The target is the bacterial transposon-transfer assisting protein.

Target sequence: MNTFTNDEINLMCIYTTGTKDGLTDALTAMREYLEPEETELRDLTDSVLEKLEALSDEDFAKLELFPDFDE

Starting nanobody sequence: QVQLQESGGGLVQAGGSLRLSCAASGYASSISWYGWYRQAPGKEREFVAAINRYGYTNYADSVKGRFTISRDNAKNTVYLQMNSLKPEDTAVYYCAALTFESLRPFFYWGQGTQVTVSS

A model of the two together, with the target as the first chain:
Amino acid sequence: MNTFTNDEINLMCIYTTGTKDGLTDALTAMREYLEPEETELRDLTDSVLEKLEALSDEDFAKLELFPDFDE
Amino acid sequence: QVQLQESGGGLVQAGGSLRLSCAASGYASSISWYGWYRQAPGKEREFVAAINRYGYTNYADSVKGRFTISRDNAKNTVYLQMNSLKPEDTAVYYCAALTFESLRPFFYWGQGTQVTVSS
Repeated sequence: MNTFTNDEINLMCIYTTGTKDGLTDALTAMREYLEPEETELRDLTDSVLEKLEALSDEDFAKLELFPDFDE
Repeated sequence: QVQLQESGGGLVQAGGSLRLSCAASGYASSISWYGWYRQAPGKEREFVAAINRYGYTNYADSVKGRFTISRDNAKNTVYLQMNSLKPEDTAVYYCAALTFESLRPFFYWGQGTQVTVSS
């Protein structure tokens, strides 16, 4: 079972459209606009994409990608 | 820095409607998510609704079907359309914003606007 790091969760929170496929499409599109020197963001995005591929839609729905403004 | 200013609150009869607005200024184009929260007297602040840059929304169960969050990116403004209002919707409603800098979240809050629903 893959777990997401905090940075990976935050990246998904930024780009989520509500479905796994939508998030995958948004991240793939963003990845295409990365500058060559943005290697850390590219690697993080690829890590998320790989973990999303291994995740079922049902398990994706269990992720709470909504921000909690209350602390 | 982001500054948030709510407006549109007031007194309304049960079954009525109000539309809240929240204008964002400062670095408002960087806002990833807007949210609405509310706090009734003697209660903890509770989530109402949120919307991200793609229009993906989330609602508290207590407001689903009655409230609609929307955003106008050109005006850096978020709205909350509140229909079928009930006395239990009485609260101070707060606008919130979330930005990310190097994937670190930063949260901003407005001052709140009072909504009072009378029976």

All structures and outcomes here are computed predictions, and none has been checked by experiment.

We begin with p.Tyr54His, in the nanobody's CDR2, and predicted affinity decreases. Histidine lies against target Tyr15 and Thr17 just as tyrosine does, so the contacts alone don't explain the loss. The parent sequence, meaning the best design so far, is still the starting one.

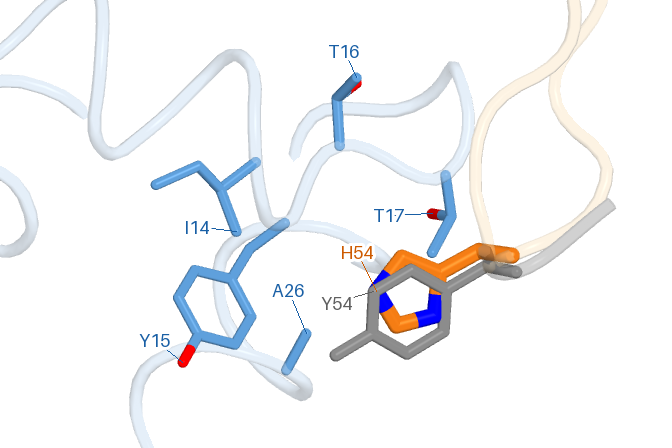
Here is p.Tyr54His, with the old side chain gray, the new one orange, and target residues, including Tyr15 and Thr17, blue. The close-ups each come from a single predicted structure, whose polar contacts are dashed; the text goes by what most predictions agree on, which may be fewer bonds.

The second trial combines p.Tyr34Ile in CDR1 with p.Asn52Ser in CDR2, and is expected to give a much weaker binder. In the parent, Tyr34 only grazes target Phe69, while Asn52 hydrogen-bonds to the backbone of target Thr16. Serine may be too short for that bond, but the variant cannot be placed reliably, and either change could be responsible.

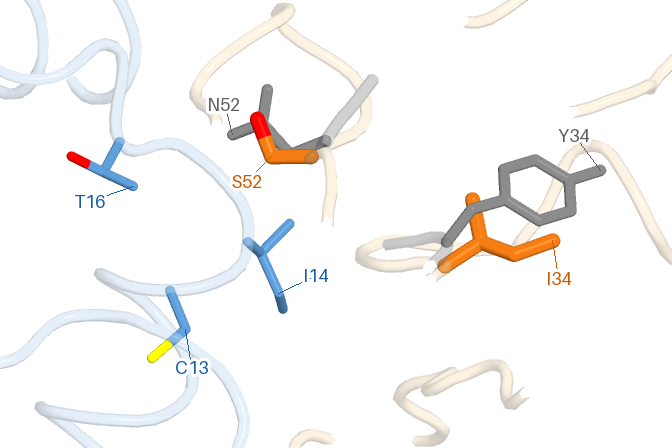
The changes p.Asn52Ser and p.Tyr34Ile appear with target Cys13, Ile14 and Thr16.

Next come p.Tyr34Trp and, in CDR3, p.Leu98Tyr. Predicted affinity decreases. Trp34 finds no consistent partner, and Tyr98 rests on target Pro67 and Phe69 as leucine did. The larger side chains may fit less comfortably, though we cannot separate their effects.

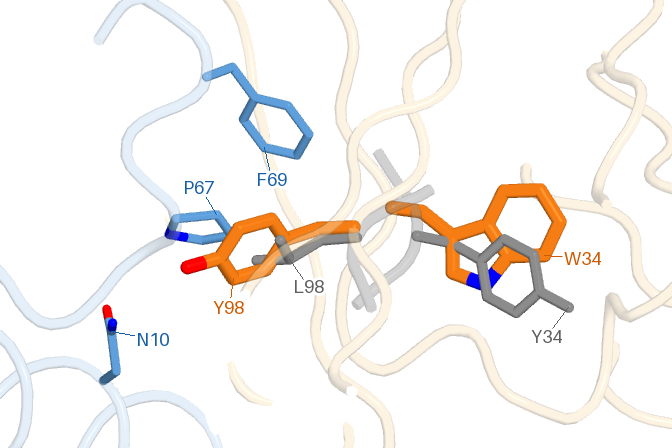
We see p.Leu98Tyr and p.Tyr34Trp with target Asn10, Pro67 and Phe69.

With p.Ala96Glu and p.Pro105Leu, both in CDR3, predicted affinity is about the same. Position 96 loses touch with target Phe69, while Leu105 settles against target Asn10, which proline only brushed, and Ile14. Among other shifts, binder Tyr37 loses its hydrogen bond to the Phe69 backbone. Gains and losses may cancel, and the parent stays.

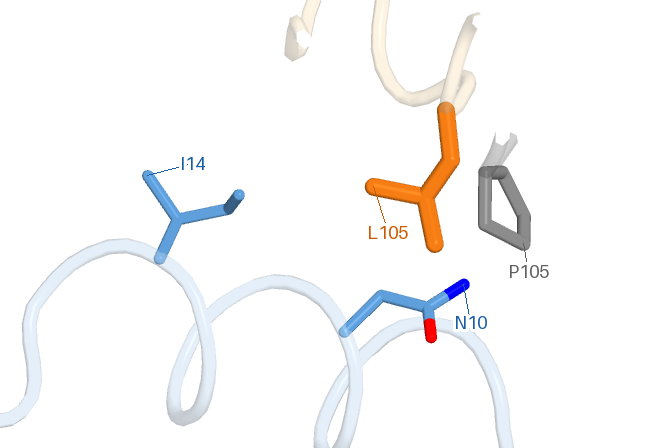
This view shows p.Pro105Leu with target Asn10 and Ile14.

Now take p.Leu98Gly. Predicted affinity decreases sharply. Leucine sits against target Pro67 and Phe69, and with glycine no dependable binding arrangement emerges. Removing the side chain probably leaves a hydrophobic gap, and may also loosen CDR3.

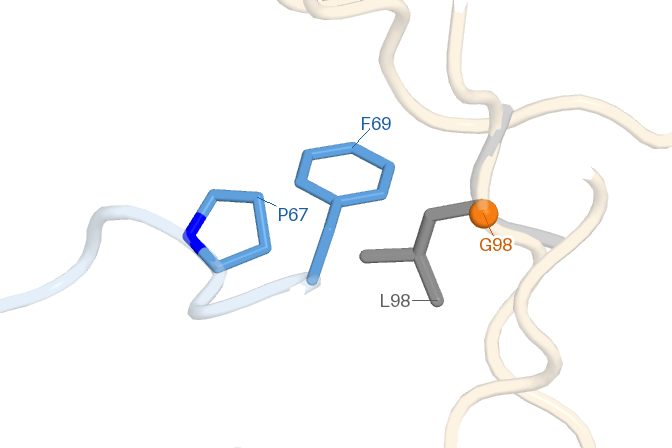
The p.Leu98Gly variant is laid onto the parent's pose, with target Pro67 and Phe69.

The next trial, p.Phe100Tyr in CDR3, leaves predicted affinity essentially unchanged. Either ring meets target Asn10 and Ile14, so the added hydroxyl seems tolerated without offering much. The parent keeps phenylalanine.

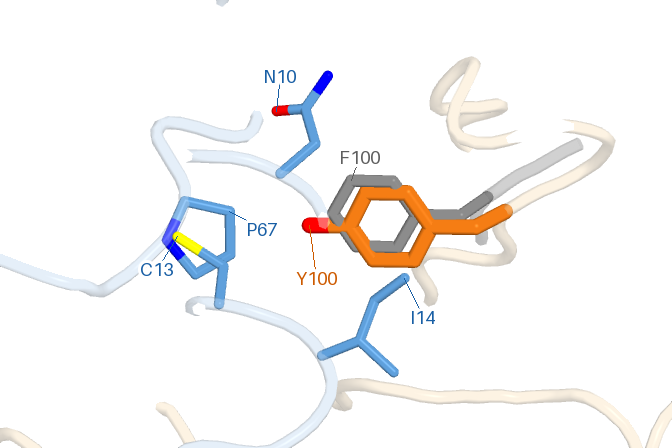
Here p.Phe100Tyr is drawn with target Asn10, Cys13, Ile14 and Pro67.

Back in CDR2, the p.Asn58Phe variant is expected to be a weaker binder. Both side chains touch target Phe66. Binder Phe47 now joins in there, while binder Tyr37 loses target Asp70. Pairing aromatic rings sounds attractive, and the contacts don't clearly tell us why it fails to help.

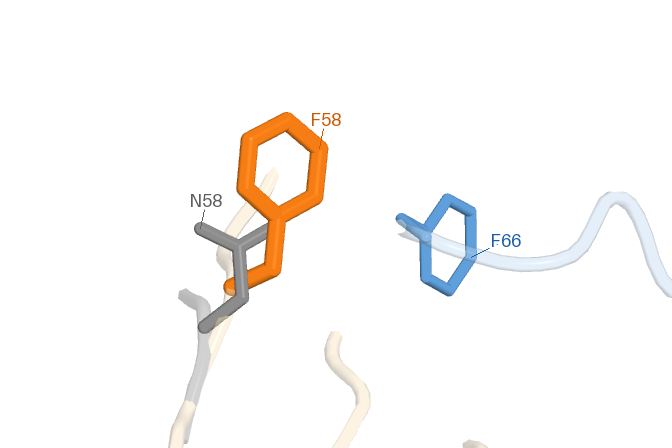
The change p.Asn58Phe is shown beside target Phe66.

Then we have p.Phe107Ser, in CDR3, and predicted affinity increases. The old ring leans on target Phe69, whereas serine hydrogen-bonds to that residue's backbone. Binder Trp33 and Ala50 also come into contact with Phe69, although Tyr37 again loses target Asp70. Plausibly, the small polar side chain lets Phe69 settle further into the nanobody. This becomes the parent sequence.

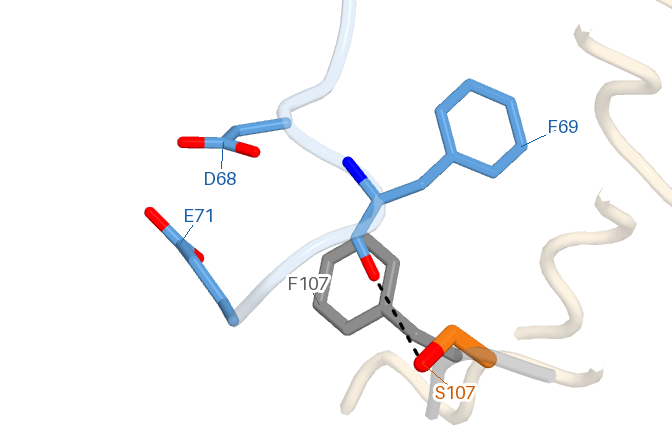
We see p.Phe107Ser with target Asp68, Phe69 and Glu71.

On that background come p.Arg53Ile and p.Tyr54Met, neighbours in CDR2. The result is expected to be a stronger binder. Arg53 had no stable partner, but Ile53 reaches target Ile14. Met54 retains target Tyr15 and Thr17 and adds Thr16 and Ala26, perhaps because a flexible chain follows this surface better than a rigid ring. Binder Phe47 and Ala50 also pick up target Phe66. Neither change can claim the credit alone, and both join the parent sequence.

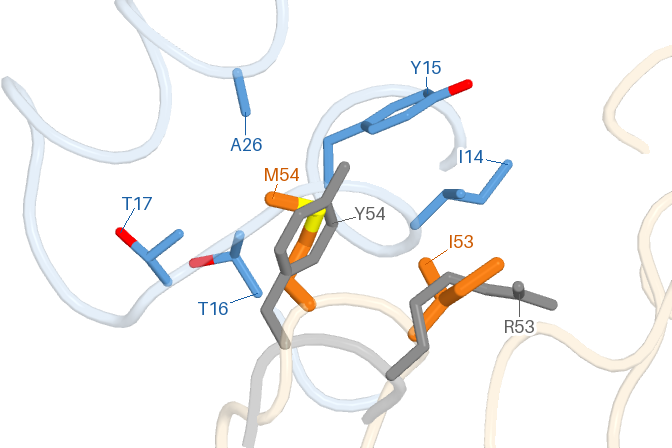
Here are p.Arg53Ile and p.Tyr54Met with target Ile14 through Thr17, and Ala26.

We return to p.Phe100Tyr on this new parent, and predicted affinity holds about level. The ring still lies on target Asn10 and Ile14. Binder Asn52 gains a hydrogen bond to the backbone of target Cys13, without evident benefit, and the change is not kept.

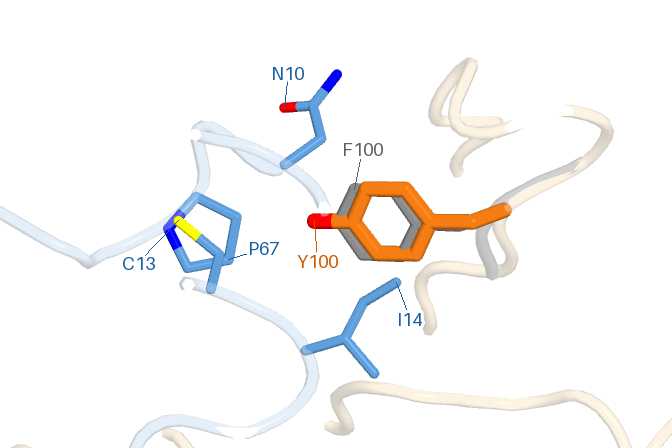
This view shows p.Phe100Tyr with target Asn10, Cys13, Ile14 and Pro67.

Pair p.Tyr56Thr in CDR2 with p.Pro105Gln in CDR3, and predicted affinity decreases. Tyr56 spans target Thr16, Thr17 and Gly18. Threonine rests only on Thr17, though it hydrogen-bonds to the Thr16 backbone. Gln105 trades proline's faint touch on target Asn10 for a bond to the target's Asp68 backbone. The new bonds may not repay the loss of the ring's coverage or proline's rigidity.

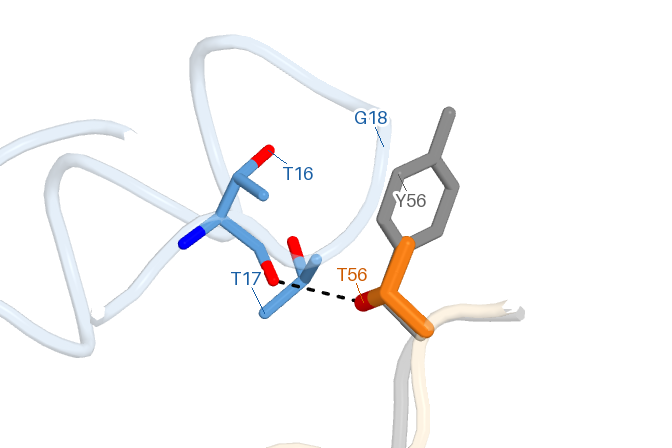
The change p.Tyr56Thr appears with target Thr16, Thr17 and Gly18.

The following trial is p.Tyr56Asn alone, which is expected to give a weaker binder. Asparagine keeps target Thr16 and Thr17 but no longer reaches Gly18. With nothing else changed, this suggests that tyrosine's broad face matters along this target loop.

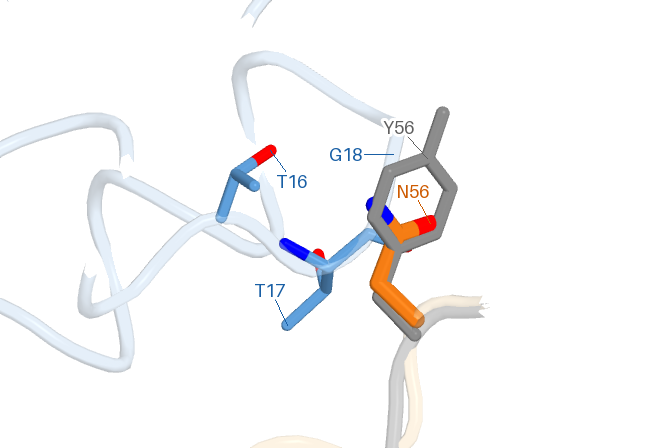
Here p.Tyr56Asn is drawn with target Thr16, Thr17 and Gly18.

With p.Met54Ile and p.Tyr56Ser together, predicted affinity decreases steeply. Ile54 holds target Tyr15 and Thr17 but gives up Thr16 and Ala26. Ser56 engages only Thr17, touching it and hydrogen-bonding to its backbone. Both positions cover less of the same region, which may account for the size of the loss.

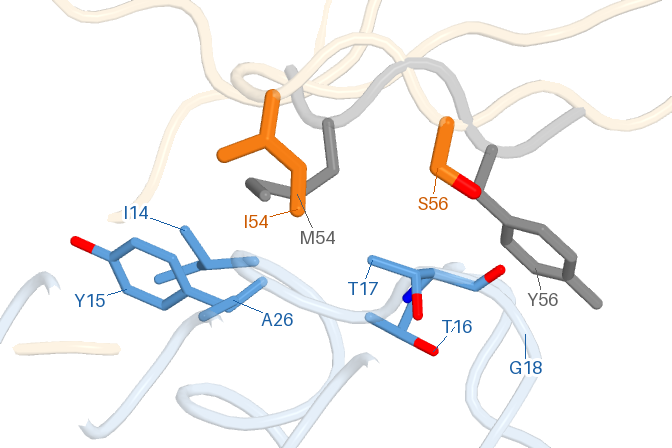
We see p.Met54Ile and p.Tyr56Ser with target Ile14 through Gly18, and Ala26.

Now combine p.Leu98Ile with p.Phe100Tyr. Predicted affinity increases. Position 98 still meets target Pro67 and Phe69, and position 100 target Asn10 and Ile14. Binder Asn52 gains the bond to target Cys13, as it did with Tyr100 alone, so the contacts leave the gain unexplained. Since Tyr100 alone was neutral on this parent, isoleucine's different branching probably helps, by itself or together with the tyrosine. Both changes enter the parent sequence.

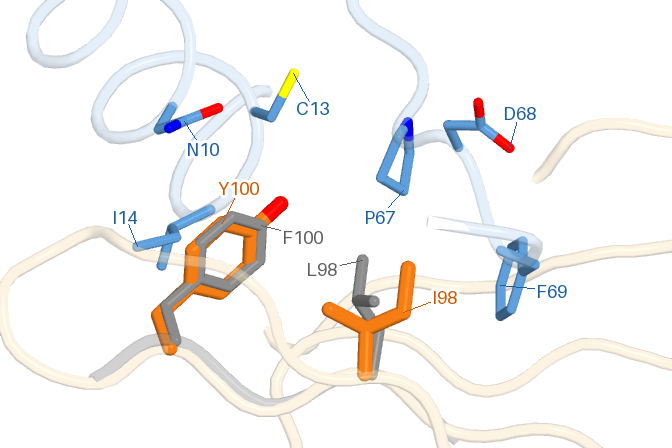
Here are p.Leu98Ile and p.Phe100Tyr with target Asn10, Ile14, Pro67 and Phe69.

The variant carrying p.Ser32Val, in CDR1, and p.Tyr100Glu is expected to be a far weaker binder. Val32 makes fuller contact with target Ile14 than serine did, and Glu100 keeps Ile14 but loses Asn10. Binder Leu103 also loses target Asp7 and its backbone hydrogen bond to Asn10. A charge replacing a ring beside hydrophobic Ile14 may unsettle CDR3, though valine could contribute too.

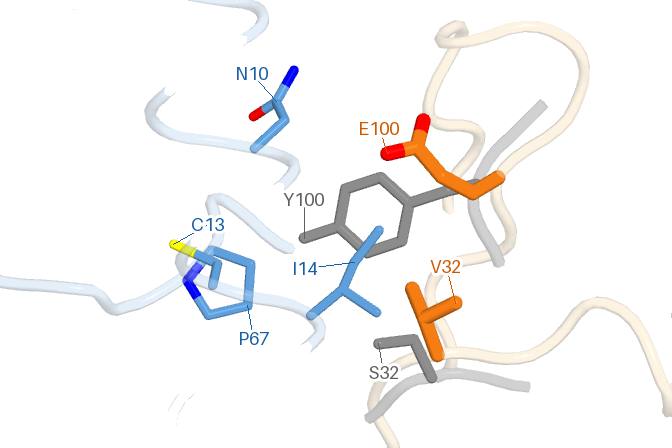
This view shows p.Ser32Val and p.Tyr100Glu with target Asn10, Cys13, Ile14 and Pro67.

Next are p.Gly35Arg in CDR1 and p.Leu103Gly in CDR3, and predicted affinity decreases greatly. The nanobody is modelled in a different position. Gly35 just brushed target Phe69, whereas Arg35 forms salt bridges with target Glu35 and Glu38 and bonds to the backbone of target Tyr33. Position 103 gives up target Asp7, Asn10 and Leu11 for a glancing contact with Ala29. Arginine's bulk, the missing leucine, or both may disfavor the original site.

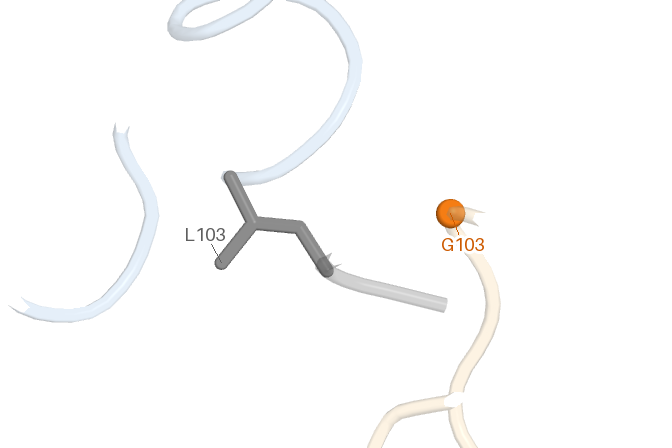
For p.Leu103Gly, the parent is laid onto the new pose, with no target residue near enough to draw.

So the best design carries p.Arg53Ile, p.Tyr54Met, p.Leu98Ile, p.Phe100Tyr and p.Phe107Ser. It is expected to be a much stronger binder than the starting nanobody, and its interface is modelled with confidence.

Final sequence: QVQLQESGGGLVQAGGSLRLSCAASGYASSISWYGWYRQAPGKEREFVAAINIMGYTNYADSVKGRFTISRDNAKNTVYLQMNSLKPEDTAVYYCAAITYESLRPFSYWGQGTQVTVSS

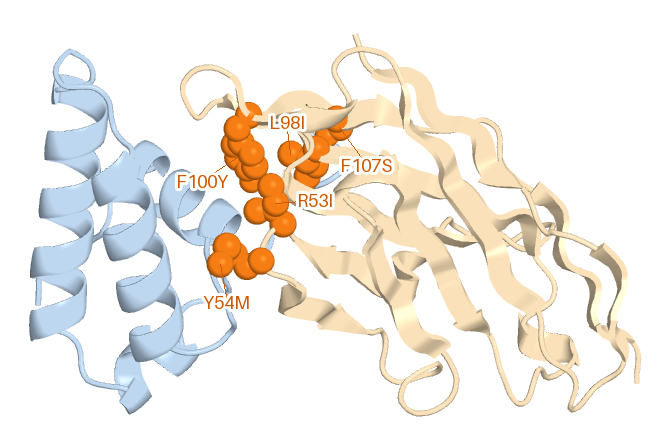
The whole final complex shows the target pale blue, the binder pale orange, and side chains that differ from the start as orange spheres.

What does this target want? Around its Phe66, Pro67 and Phe69, the predictions favor a largely hydrophobic cradle, made from binder Trp33, Ala50, Ala96 and Ile98 with framework Tyr37, Phe47 and Trp109. Within it they prefer a branched aliphatic side chain at 98. At its edges they prefer Asn58 and Ser107 to phenylalanine, with the serine bonding to the target backbone. Binder Arg45 adds a salt bridge to target Asp70, though no trial tests it.

Along target Cys13 to Gly18, the favored design has binder Trp33 and Asn52 bonding to the backbone, flexible methionine at 54, introduced together with Ile53, and a broad aromatic ring at 56. On the target helix from Asp7 to Ile14, it has an aromatic ring at binder position 100 and leucine at 103.

The predictions disfavor glycine at binder position 98, histidine at 54 and small polar residues at 56. Judging from paired changes only, they also warn against arginine at 35, serine at 52, glutamate at 100 and glycine at 103. Overall, they favor keeping hydrophobic coverage intact, because a new hydrogen bond or salt bridge does not reliably make up for its loss.